User: The target is a DUF4248 domain-containing protein from Bacteroides, possibly just one domain of it, and the binder is a nanobody.

Target sequence: MENHCIEEPFVIRSYSKSELAHLYNPDMPIVPAMRKMRYWISRNPDLHKAMYQAAESPGDHRYTRRQVRLIVNTLGEP

Starting design: EVQLVESGGGLVQPGGSLRLSCAASGGTIEFSLVGWFRQAPGKEREFVAAIFVLLGKTAYADSVKGRFTISADNSKNTAYLQMNSLKPEDTAVYYCAKLRLDGSYDWGQGTLVTVSS

Co-folded model of the target and the binder:
Amino acid sequence: MENHCIEEPFVIRSYSKSELAHLYNPDMPIVPAMRKMRYWISRNPDLHKAMYQAAESPGDHRYTRRQVRLIVNTLGEP
Amino acid sequence: EVQLVESGGGLVQPGGSLRLSCAASGGTIEFSLVGWFRQAPGKEREFVAAIFVLLGKTAYADSVKGRFTISADNSKNTAYLQMNSLKPEDTAVYYCAKLRLDGSYDWGQGTLVTVSS
């Protein structure tokens, strides 16, 4: 069954860091894509500061829903 | 914080064109949402256009769709507003703004656009 005729709208929810990085840079290998996401976040100081509050840390495997909303509201949807 | 300086305003006849520039310093705009707002005498400041600079996604007020185009040049750290088919109703001070996450803005000082015969 081919499922290419339906693209899911982007949904604000939690994503693994690799998932979200792939959505923003689909033509790039996963590790460089994740590195680019961290670079983009670090180059926006307000975004970087807001990303890591409470139980959220740079070492987490996932972005929380809150973090994803911040990223999208700053950089736009993938 | 990013400092924003607008330029390119002036007097133009109806139907004419102007390009506004918003030069940023103290940080890059590439990873930010940048917008243009305007305020006519005696009126509230209103949204005109915005761009998510990195991905290039844009939004426009209905009153300017099809006439105005927002863009950015990351190499010059500058956003632009191309204004075509100008009308007297477009007369206003135009402000560039960088939207902060808390909903507040870093504002430029504004550039006056007058559309008059």
């Amino acid at each position: 069954m081919e499922n290419h005729c339906i693209e899911e709208p982007f949904v604000i929810r939690s994503y693994s860091k690799s998932e979200l990085a792939h959505l923003y840079n689909p033509d790039m290998p996963i590790v460089p894509a994740m590195r680019k996401m961290r670079y983009w976040i670090s180059r926006n100081p307000d975004l970087h500061k807001a990303m890591y509050q409470a139980a959220e840390s740079p070492g987490d495997h996932r972005y929380t829903r809150r973090q994803v909303r911040l990223i999208v509201n700053t950089l736009g949807e993938p | 914080e990013v400092q924003l300086v607008e330029s390119g305003g002036g007097l133009v006849q109806p139907g004419g064109s102007l390009r506004l520039s918003c030069a940023a310093s103290g940080g890059t705009i590439e990873f930010s949402l940048v917008g243009w707002f305007r305020q006519a005498p005696g009126k509230e400041r209103e949204f005109v256009a915005a761009i998510f600079v990195l991905l290039g996604k844009t939004a426009y007020a209905d009153s300017v769709k099809g006439r105005f185009t927002i863009s950015a040049d990351n190499s010059k750290n500058t956003a632009y507003l191309q204004m075509n088919s100008l009308k007297p109703e477009d007369t206003a001070v135009y402000y560039c703004a960088k939207l902060r996450l808390d909903g507040s803005y870093d504002w430029g000082q504004g550039t006056l656009v007058t559309v008059s015969s």

How does the design sit?

Model: All structures and outcomes here are computed, not measured. With each chain numbered sequentially, the binder's CDR1 sets Phe31 against target Trp40 and Arg43. In CDR2, Phe52 lies along target Asn73 to Gly76, Leu54 meets Trp40, Leu55 meets Tyr24 and Gly76, and Lys57 reaches the backbone of Glu77 and Pro78. In CDR3, Lys98 forms a salt bridge with target Asp46, while Leu101 rests on Asp46, Leu47 and Leu70. Each round tests mutations on the best design so far, the template.

User: Does F31Y improve predicted binding?

Model: No, it's roughly neutral, so the template stays. Tyrosine keeps the ring against target Trp40 and Arg43 and the backbone hydrogen bond to Asn44. It also leans on Asn44, to no evident benefit.

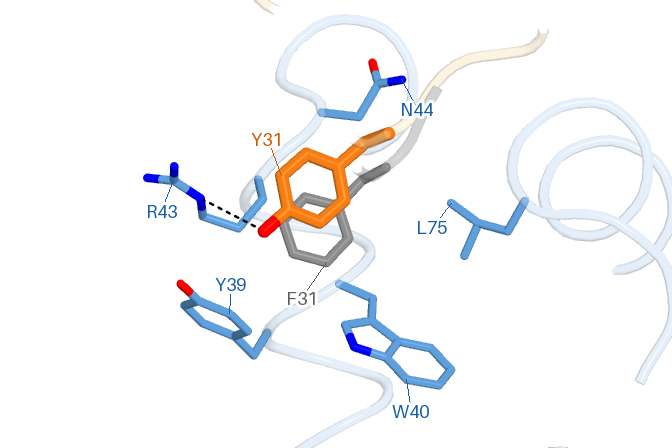
F31Y near target Trp40, Arg43 and Asn44, with the old side chain gray, the new one orange and target residues blue. The close-ups each come from a single predicted structure, whose polar contacts are dashed; the discussion ignores those that don't recur across predictions.

User: Claim: the L33T and L54R variant is a better binder than the template. Agree or disagree?

Model: Disagree; it's predicted to bind far worse, with no reliable placement on the target. Binder Leu33 only grazes target Asn73 and Thr74, while Leu54 rests on Trp40. Putting a charge at that greasy contact may hurt, but the mutations can't be judged separately.

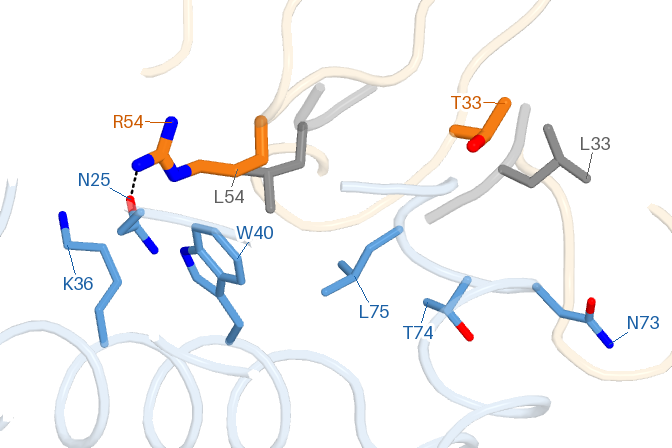
L33T and L54R with target Trp40, Asn73 and Thr74.

User: Does L101D undermine what the template does well?

Model: Yes, predicted binding falls sharply and the docking becomes uncertain. In this template, Leu101 touches target Leu47 and Leu70 as well as Asp46, so aspartate plausibly gives up useful hydrophobic contact.

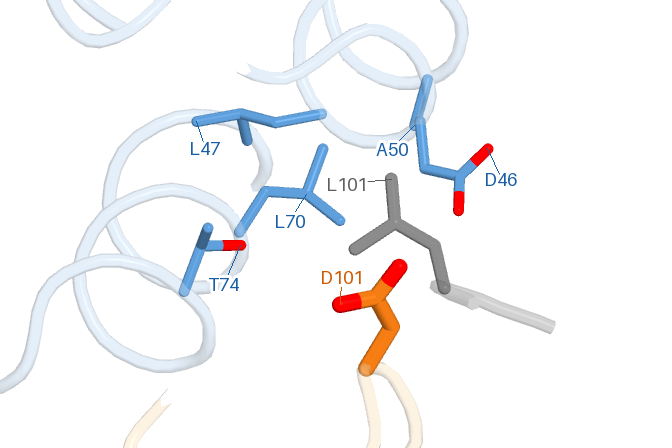
L101D with target Asp46, Leu47 and Leu70.

User: Would you keep F52D or drop it?

Model: Drop it; predicted binding suffers badly, and no dependable pose emerges. The binder's ring covers target Asn73 to Gly76, a stretch that a small, charged side chain probably cannot shield.

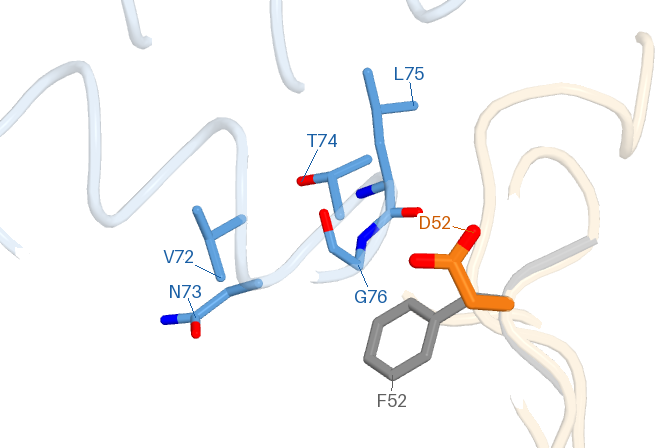
F52D laid onto the template's pose, beside target Asn73 to Gly76.

User: Do L54Y and K98P together improve binding?

Model: No, they make predicted binding much worse, leaving the pose unresolved. Tyrosine adds bulk against target Trp40, while proline removes the salt bridge to Asp46 and constrains the binder's backbone. Either could be responsible.

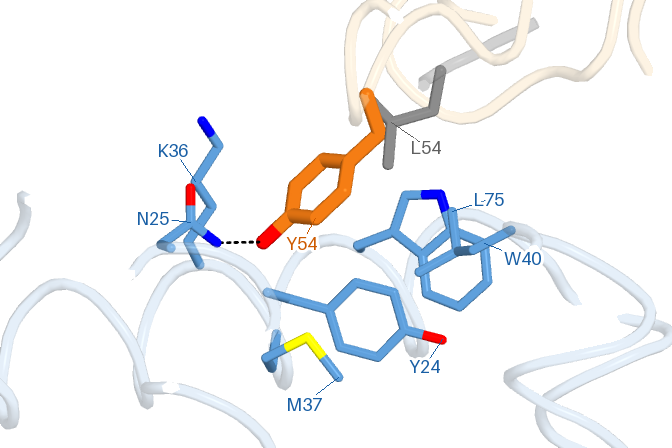
L54Y with target Tyr24, Lys36 and Trp40.

User: Claim: F31L with S32N beats the template. Agree or disagree?

Model: Disagree; it's expected to bind worse, and its placement is unsure. Leucine removes the ring facing target Trp40 and Arg43, and asparagine enlarges a residue that just brushes Asn44 and Thr74. The ring may matter, though this pair doesn't isolate it.

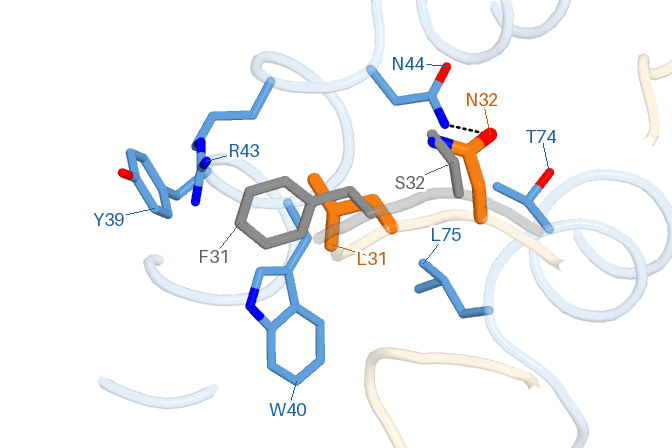
F31L and S32N with target Trp40, Arg43, Asn44 and Thr74.

User: Do L33R and K57R undermine the template?

Model: No, they build on it: predicted binding improves, and this becomes the template. Arg33 only grazes target Asn73 and Thr74, as leucine did. Arg57 retains lysine's contact with Glu77 and its hydrogen bonding to the backbone of Glu77 and Pro78. These contacts don't explain the gain or show which mutation supplies it.

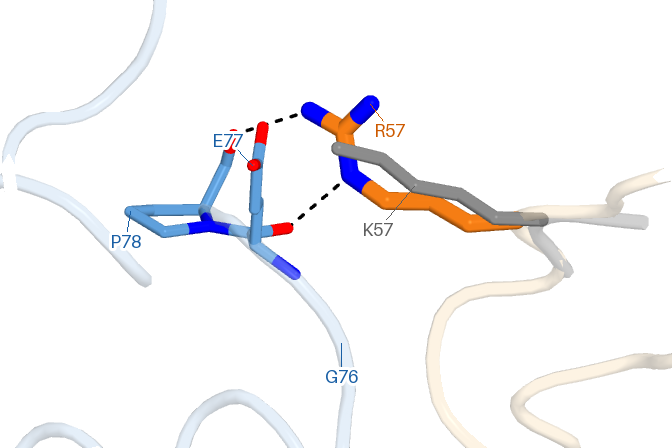
K57R with target Gly76, Glu77 and Pro78.

User: Keep G103D or drop it?

Model: Either way; predicted binding hardly shifts, so Gly103 stays. Neither residue at this CDR3 position holds a lasting contact with the target.

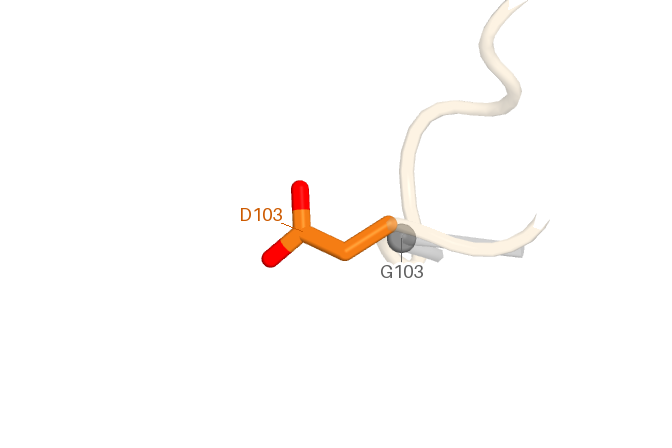
G103D, with no target residue close enough to be drawn.

User: Do F52L and L55F improve binding?

Model: No, the prediction is far worse, with no convincing pose. The swap removes the ring along target Asn73 to Gly76 and adds one where binder Leu55 now meets Tyr24 and Trp40. Both positions stay hydrophobic, so shape probably matters at one or both.

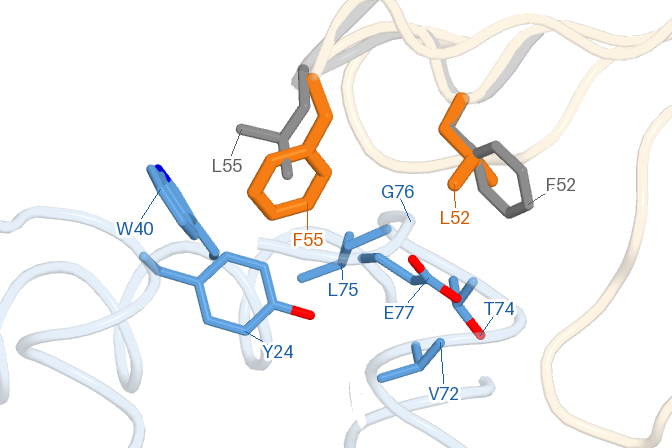
F52L and L55F laid onto the template's pose, near target Tyr24, Trp40, Thr74 and Gly76.

User: Claim: L101D, made on the current template, gives a better binder. Agree or disagree?

Model: Agree; this time it's predicted to bind better, and it joins the template. With Arg33 and Arg57 present, binder Leu101 touches only target Asp46, so there may be less hydrophobic contact to lose. Aspartate still touches Asp46, and binder Ser32 gains a hydrogen bond to target Asn44. Neighboring acids are hardly a natural match, so the benefit may be indirect.

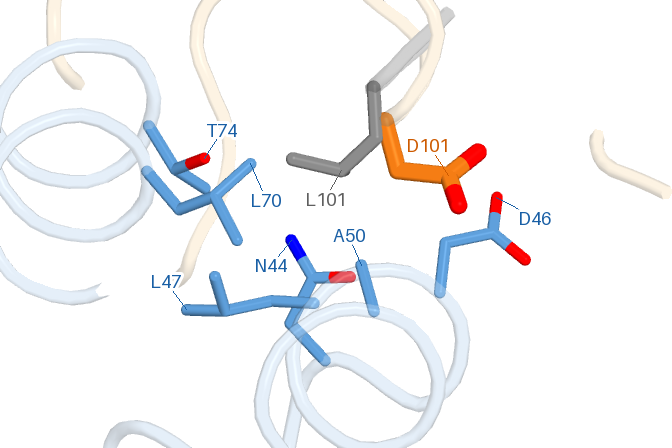
L101D with target Asn44, Asp46, Leu47 and Leu70.

User: Does D101F undermine the template?

Model: Yes, modelled binding is worse, so Asp101 stays. Phenylalanine keeps the contact with target Asp46 and adds Ala50. Touching more of the target doesn't help here, and the contacts don't reveal why.

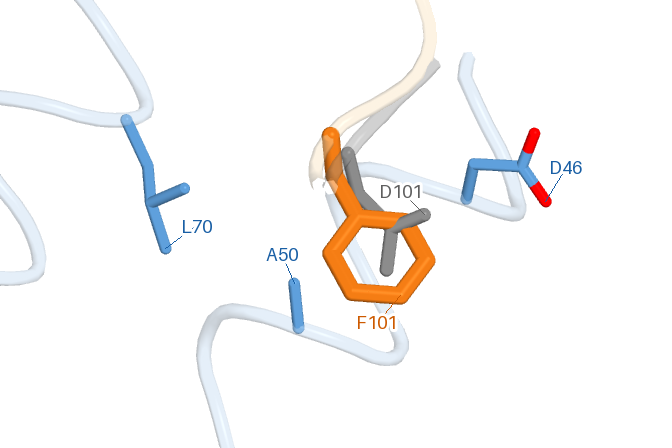
D101F with target Asp46, Ala50 and Leu70.

User: Would you keep R100I or drop it?

Model: Keep it; predicted binding improves greatly, making this the template. Arg100 has no lasting target contact, whereas isoleucine settles against target Asp46. Binder Arg33 now rests on Thr74, while Asp101 leaves Asp46 and Leu54 loses a contact with target Leu75. A compact branched side chain may seat the loop better and ease the closeness of those acids.

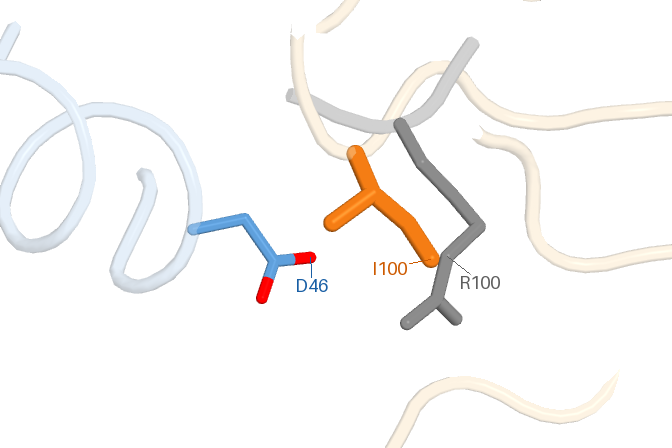
R100I beside target Asp46.

User: Does R57E improve binding?

Model: No, it's predicted to be much worse, with no settled pose. Arg57 lies against target Gly76 and Glu77 and hydrogen bonds to the backbone of Glu77 and Pro78. Glutamate cannot donate such bonds and probably repels this acidic end of the target.

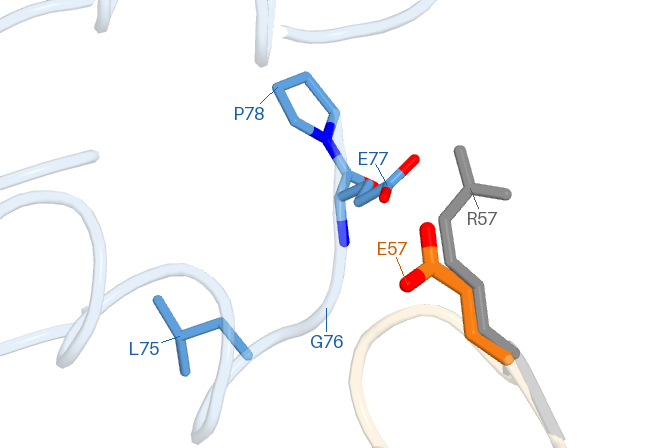
R57E laid onto the template's pose, near target Gly76, Glu77 and Pro78.

User: Claim: S32D with K98L binds better than the template. Agree or disagree?

Model: Disagree; computed binding is far worse and the placement is uncertain. The pair replaces the serine bonded to target Asn44 and the lysine paired with Asp46. It also shifts the charge negative near that acid, but neither mutation can be singled out.

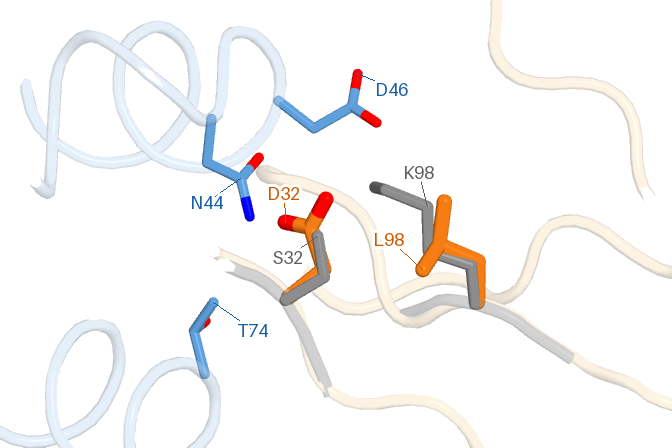
S32D and K98L laid onto the template's pose, with target Asn44, Asp46 and Thr74.

User: Does R57N undermine the template?

Model: Yes, severely, according to the prediction, which finds no reliable docking. Asparagine can donate hydrogen bonds, but it is short and neutral. Engaging target Glu77 and Pro78 seems to take length, positive charge or both.

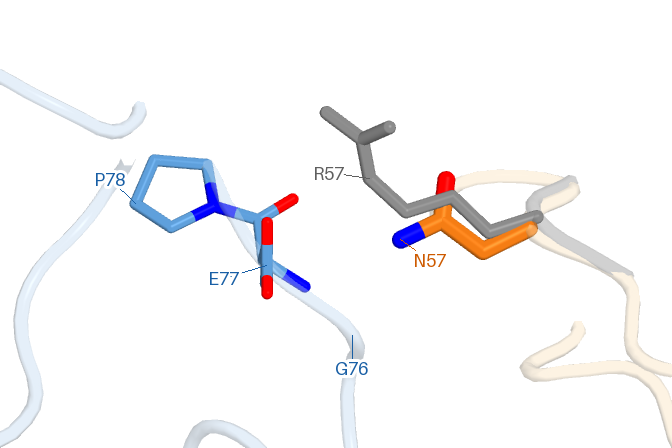
R57N laid onto the template's pose, near target Gly76, Glu77 and Pro78.

User: Keep F52Q or drop it?

Model: Drop it; predicted binding suffers heavily and the pose is unclear. Glutamine is neutral, so charge alone is unlikely to explain the earlier result with aspartate. Target Asn73 to Gly76 seems to favor a broad nonpolar face.

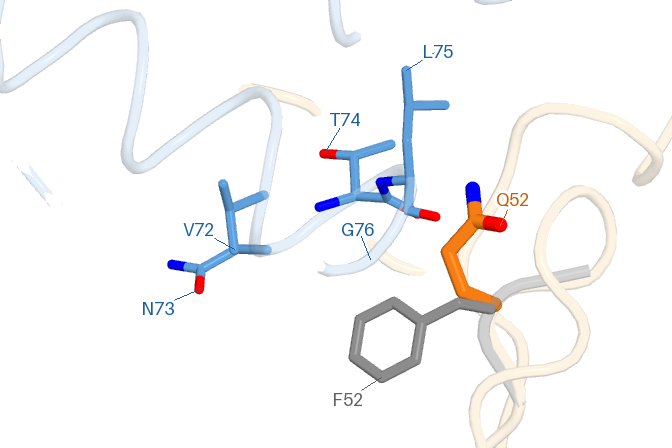
F52Q laid onto the template's pose, beside target Asn73 to Gly76.

User: Does R57K improve binding?

Model: No, it's predicted to be about equal, so Arg57 stays. Lysine gives up the close fit against target Gly76 and Glu77 but preserves hydrogen bonding to the backbone of Glu77 and Pro78. Either long, positive donor appears to serve.

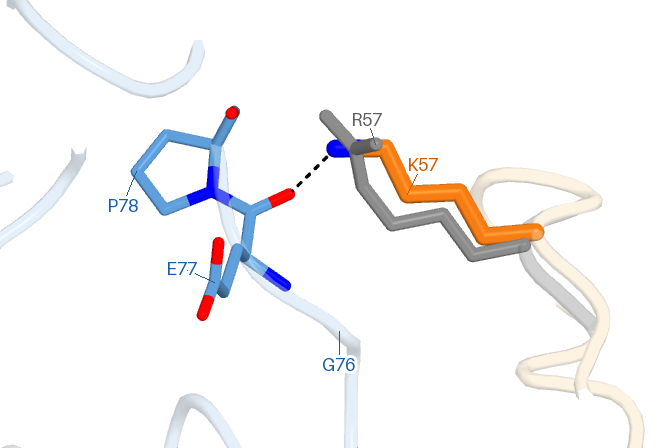
R57K with target Gly76, Glu77 and Pro78.

User: Which design is best overall?

Model: The one carrying L33R, K57R, R100I and L101D. It's predicted to bind far better than the start, with a confidently modelled interface.

Final design: EVQLVESGGGLVQPGGSLRLSCAASGGTIEFSRVGWFRQAPGKEREFVAAIFVLLGRTAYADSVKGRFTISADNSKNTAYLQMNSLKPEDTAVYYCAKLIDDGSYDWGQGTLVTVSS

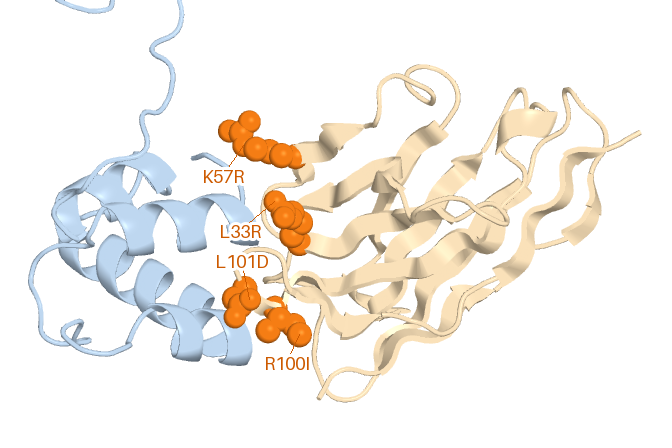
The final complex, with the target pale blue, the binder pale orange and side chains that differ from the start as orange spheres.

User: What does this target want from a binder?

Model: The predictions favor phenylalanine at binder position 52, covering target Asn73 to Gly76, and arginine or lysine at 57, reaching the Glu77 and Pro78 backbone. At 31, either phenylalanine or tyrosine suits Trp40 and Arg43. Isoleucine at 100 is favored against Asp46, while aspartate at 101 helps only in the later template.

Other contacts have less direct support, because they were mutated only in pairs or not at all. Binder Leu54 and Leu55 meet target Trp40 and Tyr24, Ser32 bonds to Asn44, and Arg33 bonds to the backbone of Asn73 and Thr74. Binder Lys98 and Asp102 form salt bridges with target Asp46 and Arg69, respectively, and Leu99 rests on Asn73.

The predictions argue against polar replacements at 52, acidic or short residues at 57, and phenylalanine at 101. They also discourage giving up Lys98, although both of its replacements came with another mutation.